# Substitutions in a minibinder against a DUF2478 protein

The target was a DUF2478 domain-containing protein from the Rhizobium/Agrobacterium group. Its binding site consisted mostly of helices, with a few adjoining loops, and offered both hydrophobic and charged side chains.

Target sequence: MRLGYINLTDGDELDKCLSQLVKLVEEAGMKPSGAIHAPYKGPNRSKCDMDLQILPDGPVFRISQNLGELATGCRLDSAALEAATTEAAARSDGASVLIVNKFGKHESEGRGFVSMIIDAMERAIPVVIGVNKLNLEAFLSFADGCAEILPADPNYIVNWVTAEAVH

Starting binder, 80 residues: MSKEDVKKILRKQRAIAKKQLEAFENAKNKDEKIIKLLEKMIAFLEKREGELDTPDARRTALLILRLYNLELKKQIKEAQ

The predicted pose of the binder on its target:
Amino acid sequence: MRLGYINLTDGDELDKCLSQLVKLVEEAGMKPSGAIHAPYKGPNRSKCDMDLQILPDGPVFRISQNLGELATGCRLDSAALEAATTEAAARSDGASVLIVNKFGKHESEGRGFVSMIIDAMERAIPVVIGVNKLNLEAFLSFADGCAEILPADPNYIVNWVTAEAVH
Amino acid sequence: MSKEDVKKILRKQRAIAKKQLEAFENAKNKDEKIIKLLEKMIAFLEKREGELDTPDARRTALLILRLYNLELKKQIKEAQ
């Protein structure tokens, strides 16, 4: 089983690691699937904006909701996330790795990228998933002892992705 | 958990999933997402019953089964 996770507290460092991983995967001639956070661009941005770049070379989906100045925090747009995961699944044929930017509440409840994770595991395709401190316990419960921690090192991870499966 | 213990679990889950599939296929308002998920789950269970020779294969099958059940529970709840 090839379920690897990166446990970083700093979301910007995680995003940089995954962006570099995608680049290395493509340079190695492999096809990625899944999603990473898109680089924020534009003049009217919010700190709550969460944009998913669908892999490979897919569209960007805004999956956050801005609840206004009176709200405390950001909300995930479940319909947008479902649309994003549908697009990611449509692009996944022949992929050599599934990259999931972050395990979150939706995944812990059987939504979001869970269907793609199941499909990857059935096909023995490596999964690389980002996990922050807030969601670590939920992720470890979700993975039920089958996950392997990976260093936040894109070169290490690309080699881990290409490693021959143990028989 | 032994190969035979895991086989028994997969067979039981397949029987349950087949009954669920029949119920959803016969429903007045067929939910195509749930039907397709159950079909995928049944296919997985049938294939993996013959692929349990190593402890890793057994652990992997049980995890995938748990994830299918998690997704199925979610889809059923959303259809209500």
């Amino acid at each position: 089983m090839r379920l690897g996770y990166i446990n970083l507290t700093d979301g910007d460092e995680l995003d940089k690691c995954l962006s570099q991983l995608v680049k290395l995967v493509e340079e190695a001639g492999m096809k990625p699937s899944g999603a990473i956070h898109a680089p924020y661009k534009g003049p009217n941005r919010s700190k709550c904006d969460m944009d998913l770049q669908i892999l490979p070379d897919g569209p960007v989906f805004r999956i956050s909701q801005n609840l206004g100045e009176l709200a405390t925090g950001c909300r995930l747009d479940s319909a947008a996330l479902e649309a994003a995961t549908t697009e990611a699944a449509a692009r996944s044929d022949g992929a050599s790795v599934l990259i999931v930017n972050k395990f979150g509440k939706h995944e812990s409840e059987g939504r979001g990228f869970v269907s793609m994770i199941i499909d990857a595991m059935e096909r023995a395709i490596p999964v690389v998933i980002g996990v922050n401190k807030l969601n670590l316990e939920a992720f470890l419960s979700f993975a039920d002892g089958c996950a392997e921690i990976l260093p936040a090192d894109p070169n290490y991870i690309v080699n881990w992705v290409t490693a021959e499966a143990v028989h | 958990m032994s190969k035979e213990d895991v086989k028994k679990i997969l067979r039981k889950q397949r029987a349950i999933a087949k009954k669920q599939l029949e119920a959803f296929e016969n429903a007045k308002n067929k939910d195509e997402k749930i039907i397709k998920l159950l079909e995928k789950m049944i296919a997985f269970l049938e294939k993996r019953e013959g692929e349990l020779d190593t402890p890793d294969a057994r652990r992997t099958a049980l995890l995938i089964l748990r994830l299918y059940n998690l997704e199925l529970k979610k889809q059923i709840k959303e259809a209500q």

The binder met the site mainly through its third helix, with some contacts from its second. Every structure and outcome here was computed, and none was measured. Each round was compared with the reference, meaning the best design up to that point.

## Round 1: aspartate 56 to asparagine, leucine 63 to tyrosine

In the binder's third helix, Asp56 grazed target Met1, while Leu63 rested against target Met121, Ala143 and Cys146. For this pair, the predicted consequence was much worse binding, and the starting design stayed.

The variant could not be placed reliably on the target. Tyrosine may have been too bulky for that hydrophobic patch, though the substitutions were not tested separately.

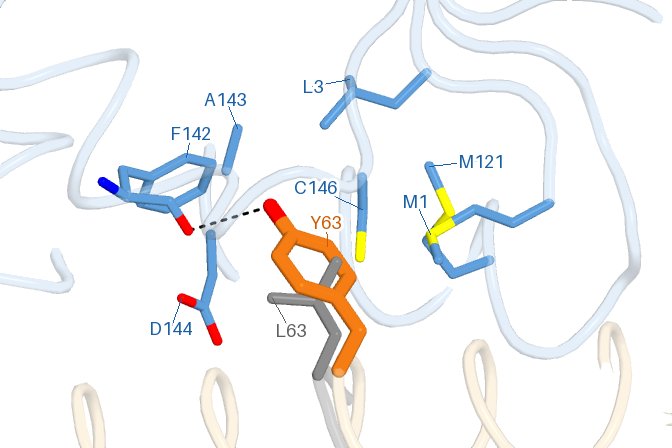
Leucine 63 to tyrosine near target Met121, Ala143 and Cys146, with the old side chain gray, the new one orange and target residues blue. These views use one predicted model apiece and draw its polar contacts as dashes; only those that persist from model to model count as bonds in the text.

## Round 2: arginine 66 to lysine

Binder Arg66, in the third helix, hydrogen-bonded to the backbone of target Ser141 and Phe142 and leaned on Phe142. With lysine in place, predicted binding was greatly enhanced, and this became the reference.

Lys66 kept only the bond to Ser141, so the contacts did not explain the gain. Possibly arginine's broad guanidinium group was awkward to accommodate here.

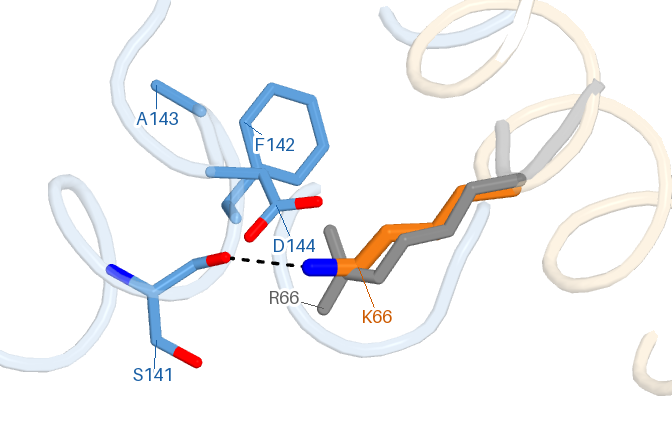
Arginine 66 to lysine beside target Ser141, Phe142, Ala143 and Asp144.

## Round 3: leucine 67 to valine

Binder Leu67, midway along the third helix, lay against target Ile118 and Phe142. With valine, the binder was predicted to hold the target far less firmly, so leucine stayed.

No dependable bound arrangement emerged. Valine is a carbon shorter and probably could not reach across this hydrophobic surface.

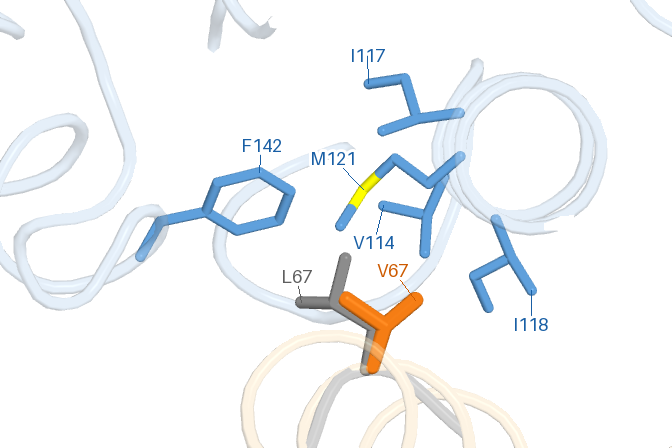
Leucine 67 to valine, overlaid on the earlier design's pose, near target Ile118, Met121 and Phe142.

## Round 4: lysine 40 to arginine, arginine 59 to lysine, threonine 60 to aspartate, glutamate 78 to aspartate

Binder Lys40, in the second helix, formed a salt bridge with target Asp119. In the third helix, Arg59 brushed target Cys146, Thr60 sat against target Met1, and Glu78 paired with target Arg111. The binder bearing these substitutions was expected to stick far worse than the reference, and was dropped.

Arg40 lost the salt bridge and only skimmed target Ser115, Ile118 and Asp119. Lys59 remained a marginal contact, Asp60 added a hydrogen bond to the Met1 backbone, and Asp78 kept its bridge. The lost charge pair was a plausible cause, as was the cost of partly burying Asp60.

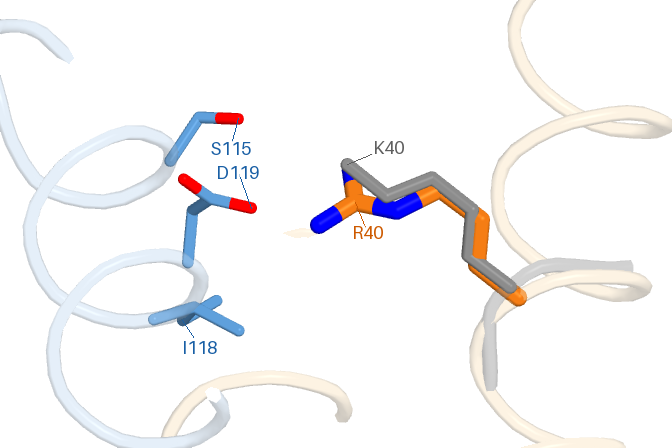
Lysine 40 to arginine near target Ser115, Ile118 and Asp119.

## Round 5: lysine 40 to arginine, aspartate 56 to tyrosine

In the reference, binder Lys40 still paired with target Asp119, and Asp56 just reached target Met1. As for this combination, the modelled binding was much looser, and neither substitution was kept.

Arg40 traded the salt bridge for a hydrogen bond to target Ser115, and Tyr56 found no consistent partner. Losing the bridge again cast suspicion on arginine, without isolating it.

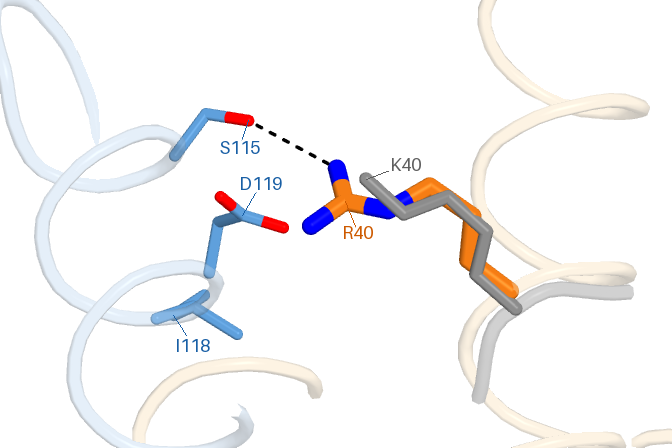
Lysine 40 to arginine, shown with target Ser115, Ile118 and Asp119.

## Round 6: leucine 63 to isoleucine

Binder Leu63 nestled among target Met1, Met121, Ala143 and Cys146. The computed consequence of isoleucine was that binding worsened sharply, leaving the reference unchanged.

Ile63 exchanged Met1 for target Phe142. Elsewhere, binder Leu67 gained target Val114, and binder Lys74 no longer sat close to the like charge of target Arg111. None of this clearly explained the drop, but because the two residues are isomers, shape likely mattered.

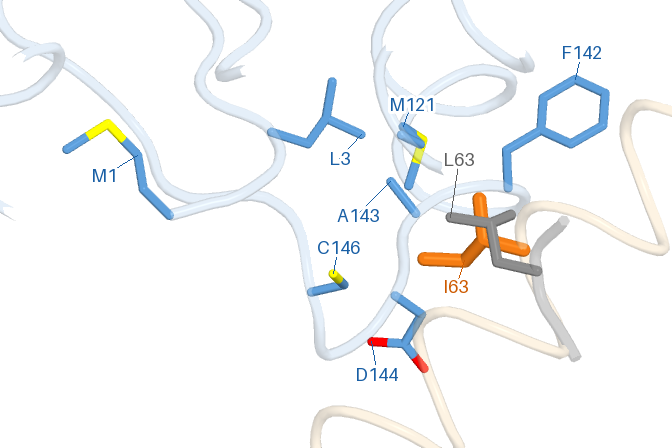
Leucine 63 to isoleucine among target Met1, Met121, Phe142, Ala143 and Cys146.

## Round 7: arginine 59 to lysine, lysine 74 to arginine

Binder Arg59 lightly touched target Cys146. Lys74, late in the third helix, formed a salt bridge with target Glu109 and lay against the similarly charged target Arg111. With both substitutions applied, predicted binding was enhanced, and the pair was carried forward.

Lys59 settled against Cys146. Arg74 gave up the salt bridge for a hydrogen bond to the backbone of target Gly110, while staying beside Arg111. Either new contact could have helped.

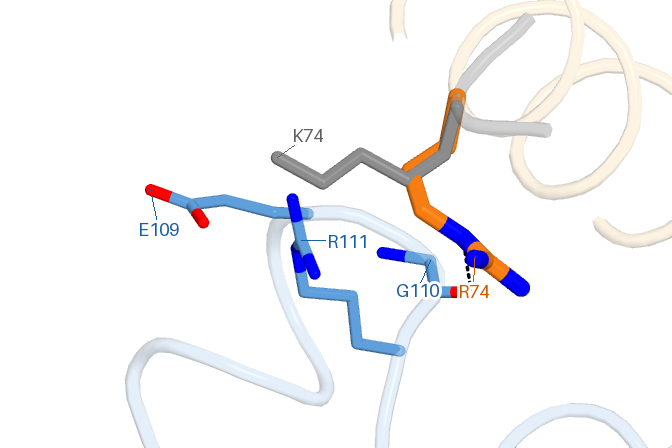
Lysine 74 to arginine beside target Glu109, Gly110 and Arg111.

## Round 8: tyrosine 68 to histidine, leucine 70 to valine

On the third helix, binder Tyr68 covered target Ile118 and Glu122 and hydrogen-bonded to the latter. Leu70 rested on target Glu109, Gly110 and Phe142. With these substitutions, the modelled binder held the target much less firmly, and both were discarded.

His68 retained Ile118 and the hydrogen bond but no longer lay against Glu122. Val70 lost Phe142 and scarcely reached its other neighbours. Both smaller side chains probably buried less surface.

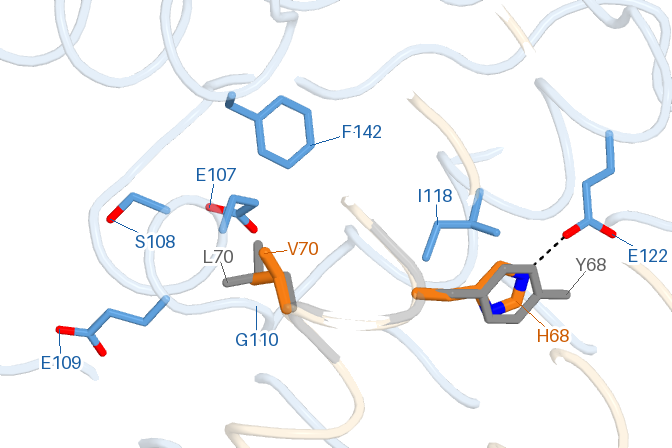
Tyrosine 68 to histidine and leucine 70 to valine near target Glu109, Gly110, Ile118, Glu122 and Phe142.

## Round 9: leucine 67 to valine

In the updated reference, binder Leu67 contacted target Ile118, Met121 and Phe142. The binder bearing valine was predicted to stick far worse, so leucine remained.

As in round 3, its placement on the target was uncertain. The same result in a second background supported a need for leucine's reach, although valine's lower helix propensity may also have contributed.

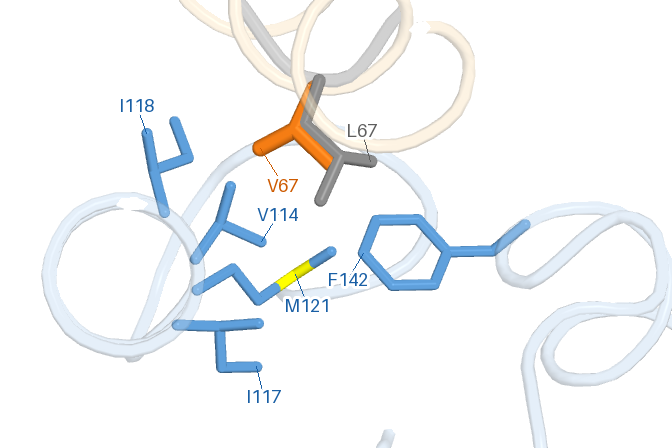
Leucine 67 to valine among target Val114, Ile117, Ile118, Met121 and Phe142.

## Round 10: leucine 63 to valine, lysine 66 to alanine, arginine 74 to alanine, glutamate 78 to aspartate

Binder Leu63 touched target Met1, Met121, Ala143 and Cys146, while Lys66 bonded to the backbone of target Ser141 and met Asp144. Binder Arg74 engaged target Gly110 and Arg111, and Glu78 paired with that arginine. As for this set, predicted binding was tighter, and it became the reference.

Val63 contacted target Met121, Phe142 and Cys146, and Ala66 sat against Phe142. Ala74 fitted against Gly110 and Arg111 without a positive charge, while Asp78 preserved the salt bridge. Binder Leu67 shifted from target Met121 to Val114.

Less charge repulsion and a closer fit of small side chains were plausible reasons. No single substitution could take the credit, and valine may merely have been tolerated.

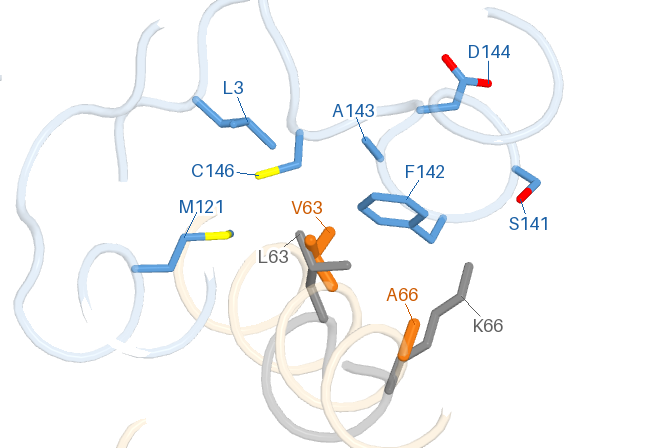
Leucine 63 to valine and lysine 66 to alanine near target Met121, Ser141, Phe142 and Cys146.

## Round 11: valine 63 to isoleucine, isoleucine 64 to histidine, glutamate 71 to tyrosine, aspartate 78 to glutamate

Along the binder's third helix, Val63 met target Met121, Phe142 and Cys146, and Ile64 met target Met121 and Glu122. Glu71 touched target Ser115, and Asp78 bridged to target Arg111. The predicted consequence here was much worse binding, and the set was rejected.

Ile63 added target Ala143, Tyr71 added target Ile118, and His64 bonded to the Ile118 backbone. However, Glu78 lost the salt bridge, binder Arg48 lost its bond to the backbone of target Glu122, and binder Leu67 lost target Val114. The larger side chains may have nudged the binder out of position.

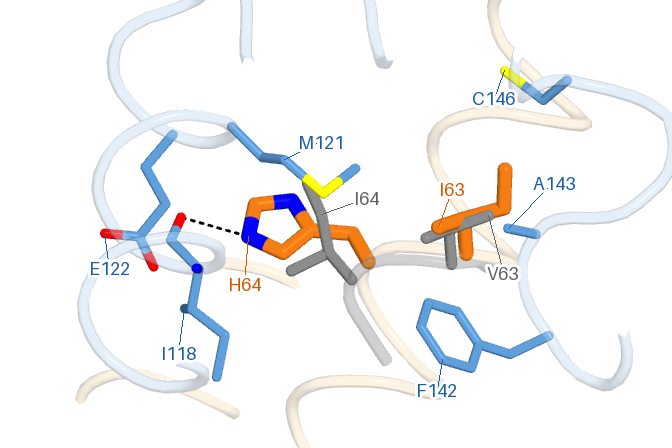
Valine 63 to isoleucine and isoleucine 64 to histidine near target Ile118, Met121, Glu122 and Phe142.

## Round 12: tyrosine 68 to glycine

Binder Tyr68 still lay across target Ile118 and Glu122, hydrogen-bonding to the glutamate. With glycine in place, predicted binding was reduced, so tyrosine stayed.

Gly68 made only faint contact with Ile118. Losing the ring and its hydroxyl probably accounted for this, and glycine also tends to destabilize helices.

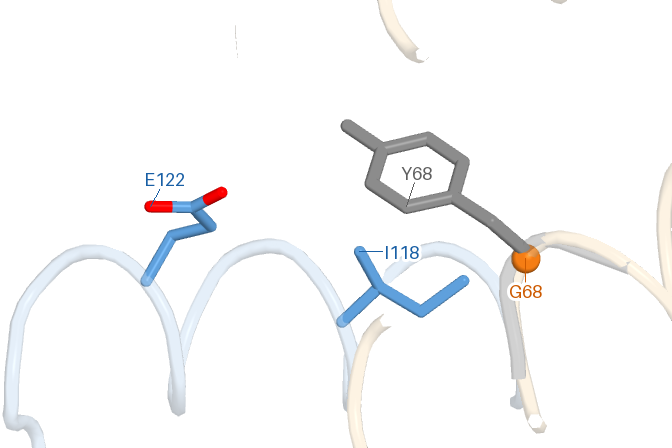
Tyrosine 68 to glycine opposite target Ile118 and Glu122.

## Round 13: aspartate 56 to glutamate

Binder Asp56 now hydrogen-bonded to the backbone of target Met1. With glutamate, the binder was expected to hold the target about as firmly, and the reference was retained.

Glu56 made the same bond, suggesting that this end of the interface had room for either carboxylate.

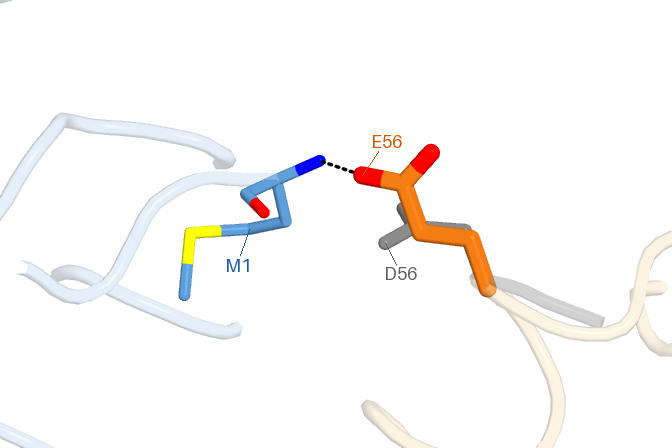
Aspartate 56 to glutamate beside target Met1.

## Round 14: leucine 67 to tyrosine, aspartate 78 to glutamine

Binder Leu67 sat among target Val114, Ile118 and Phe142, and Asp78 paired with target Arg111. The binder bearing both substitutions was computed to stick far worse than the reference, and was set aside.

No trustworthy complex was obtained. Tyrosine may have overfilled the hydrophobic patch, and neutral glutamine cannot form a salt bridge, so either could have contributed.

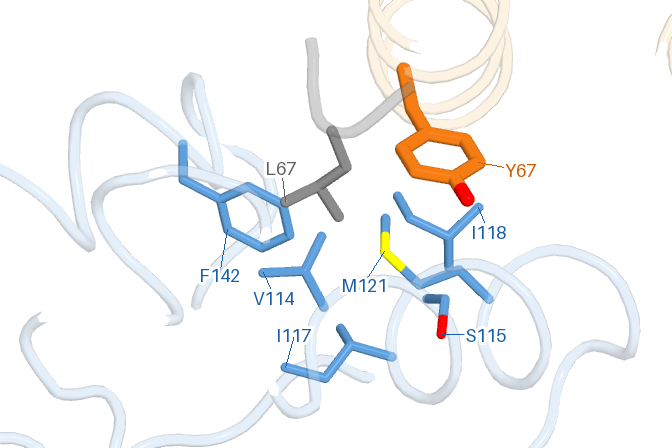
Leucine 67 to tyrosine near target Val114, Ile118, Met121 and Phe142.

## Round 15: glutamate 71 to leucine

Binder Glu71 rested against target Ser115. As for leucine here, predicted binding was much like that of the reference, which stayed in place.

Leu71 kept Ser115 and added target Ile118 without evident benefit. The glutamate's charge was apparently dispensable.

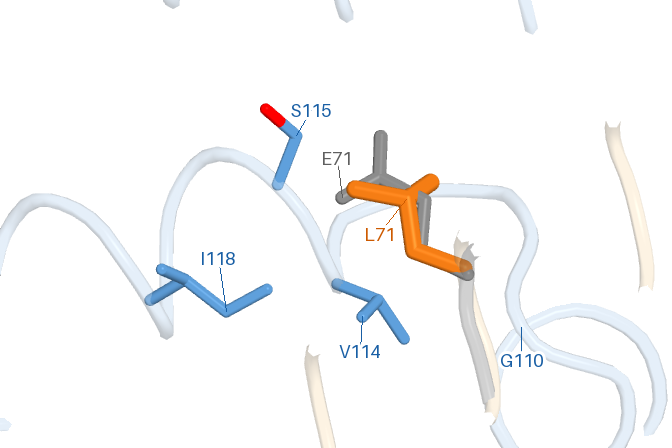
Glutamate 71 to leucine near target Gly110, Val114, Ser115 and Ile118.

## The best design and what the predictions favored

The best design came from round 10 and was predicted to bind far better than the start, with a confidently modelled interface. Its new residues were Lys59, Val63, Ala66, Ala74 and Asp78.

Final sequence: MSKEDVKKILRKQRAIAKKQLEAFENAKNKDEKIIKLLEKMIAFLEKREGELDTPDARKTALVILALYNLELKAQIKDAQ

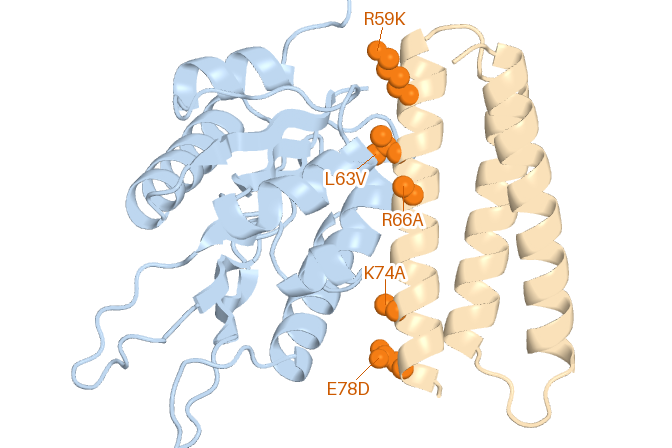
The whole final complex, with the target pale blue, the binder pale orange and side chains that differ from the start as orange spheres.

The predictions favored a closely fitted hydrophobic face against target Val114, Ile118, Met121 and Phe142. Binder Leu67 sat at its centre, flanked by aliphatic Val63 and Ile64 and by Tyr68, whose ring and hydroxyl engaged target Glu122. At binder position 66, lysine beat arginine, and the best combination had alanine at both 66 and 74.

Around that face, the favored designs paired binder Lys40 with target Asp119, and an acidic residue at 78 with target Arg111. Binder position 56 accepted either acid, and 71 accepted glutamate or leucine.

The clearest things to avoid in the binder were valine at 67, isoleucine at 63 and glycine at 68. Arginine at 40, tyrosine at 63 or 67, and shrinking 68 and 70 together were also disfavored, though that evidence came only from combined substitutions.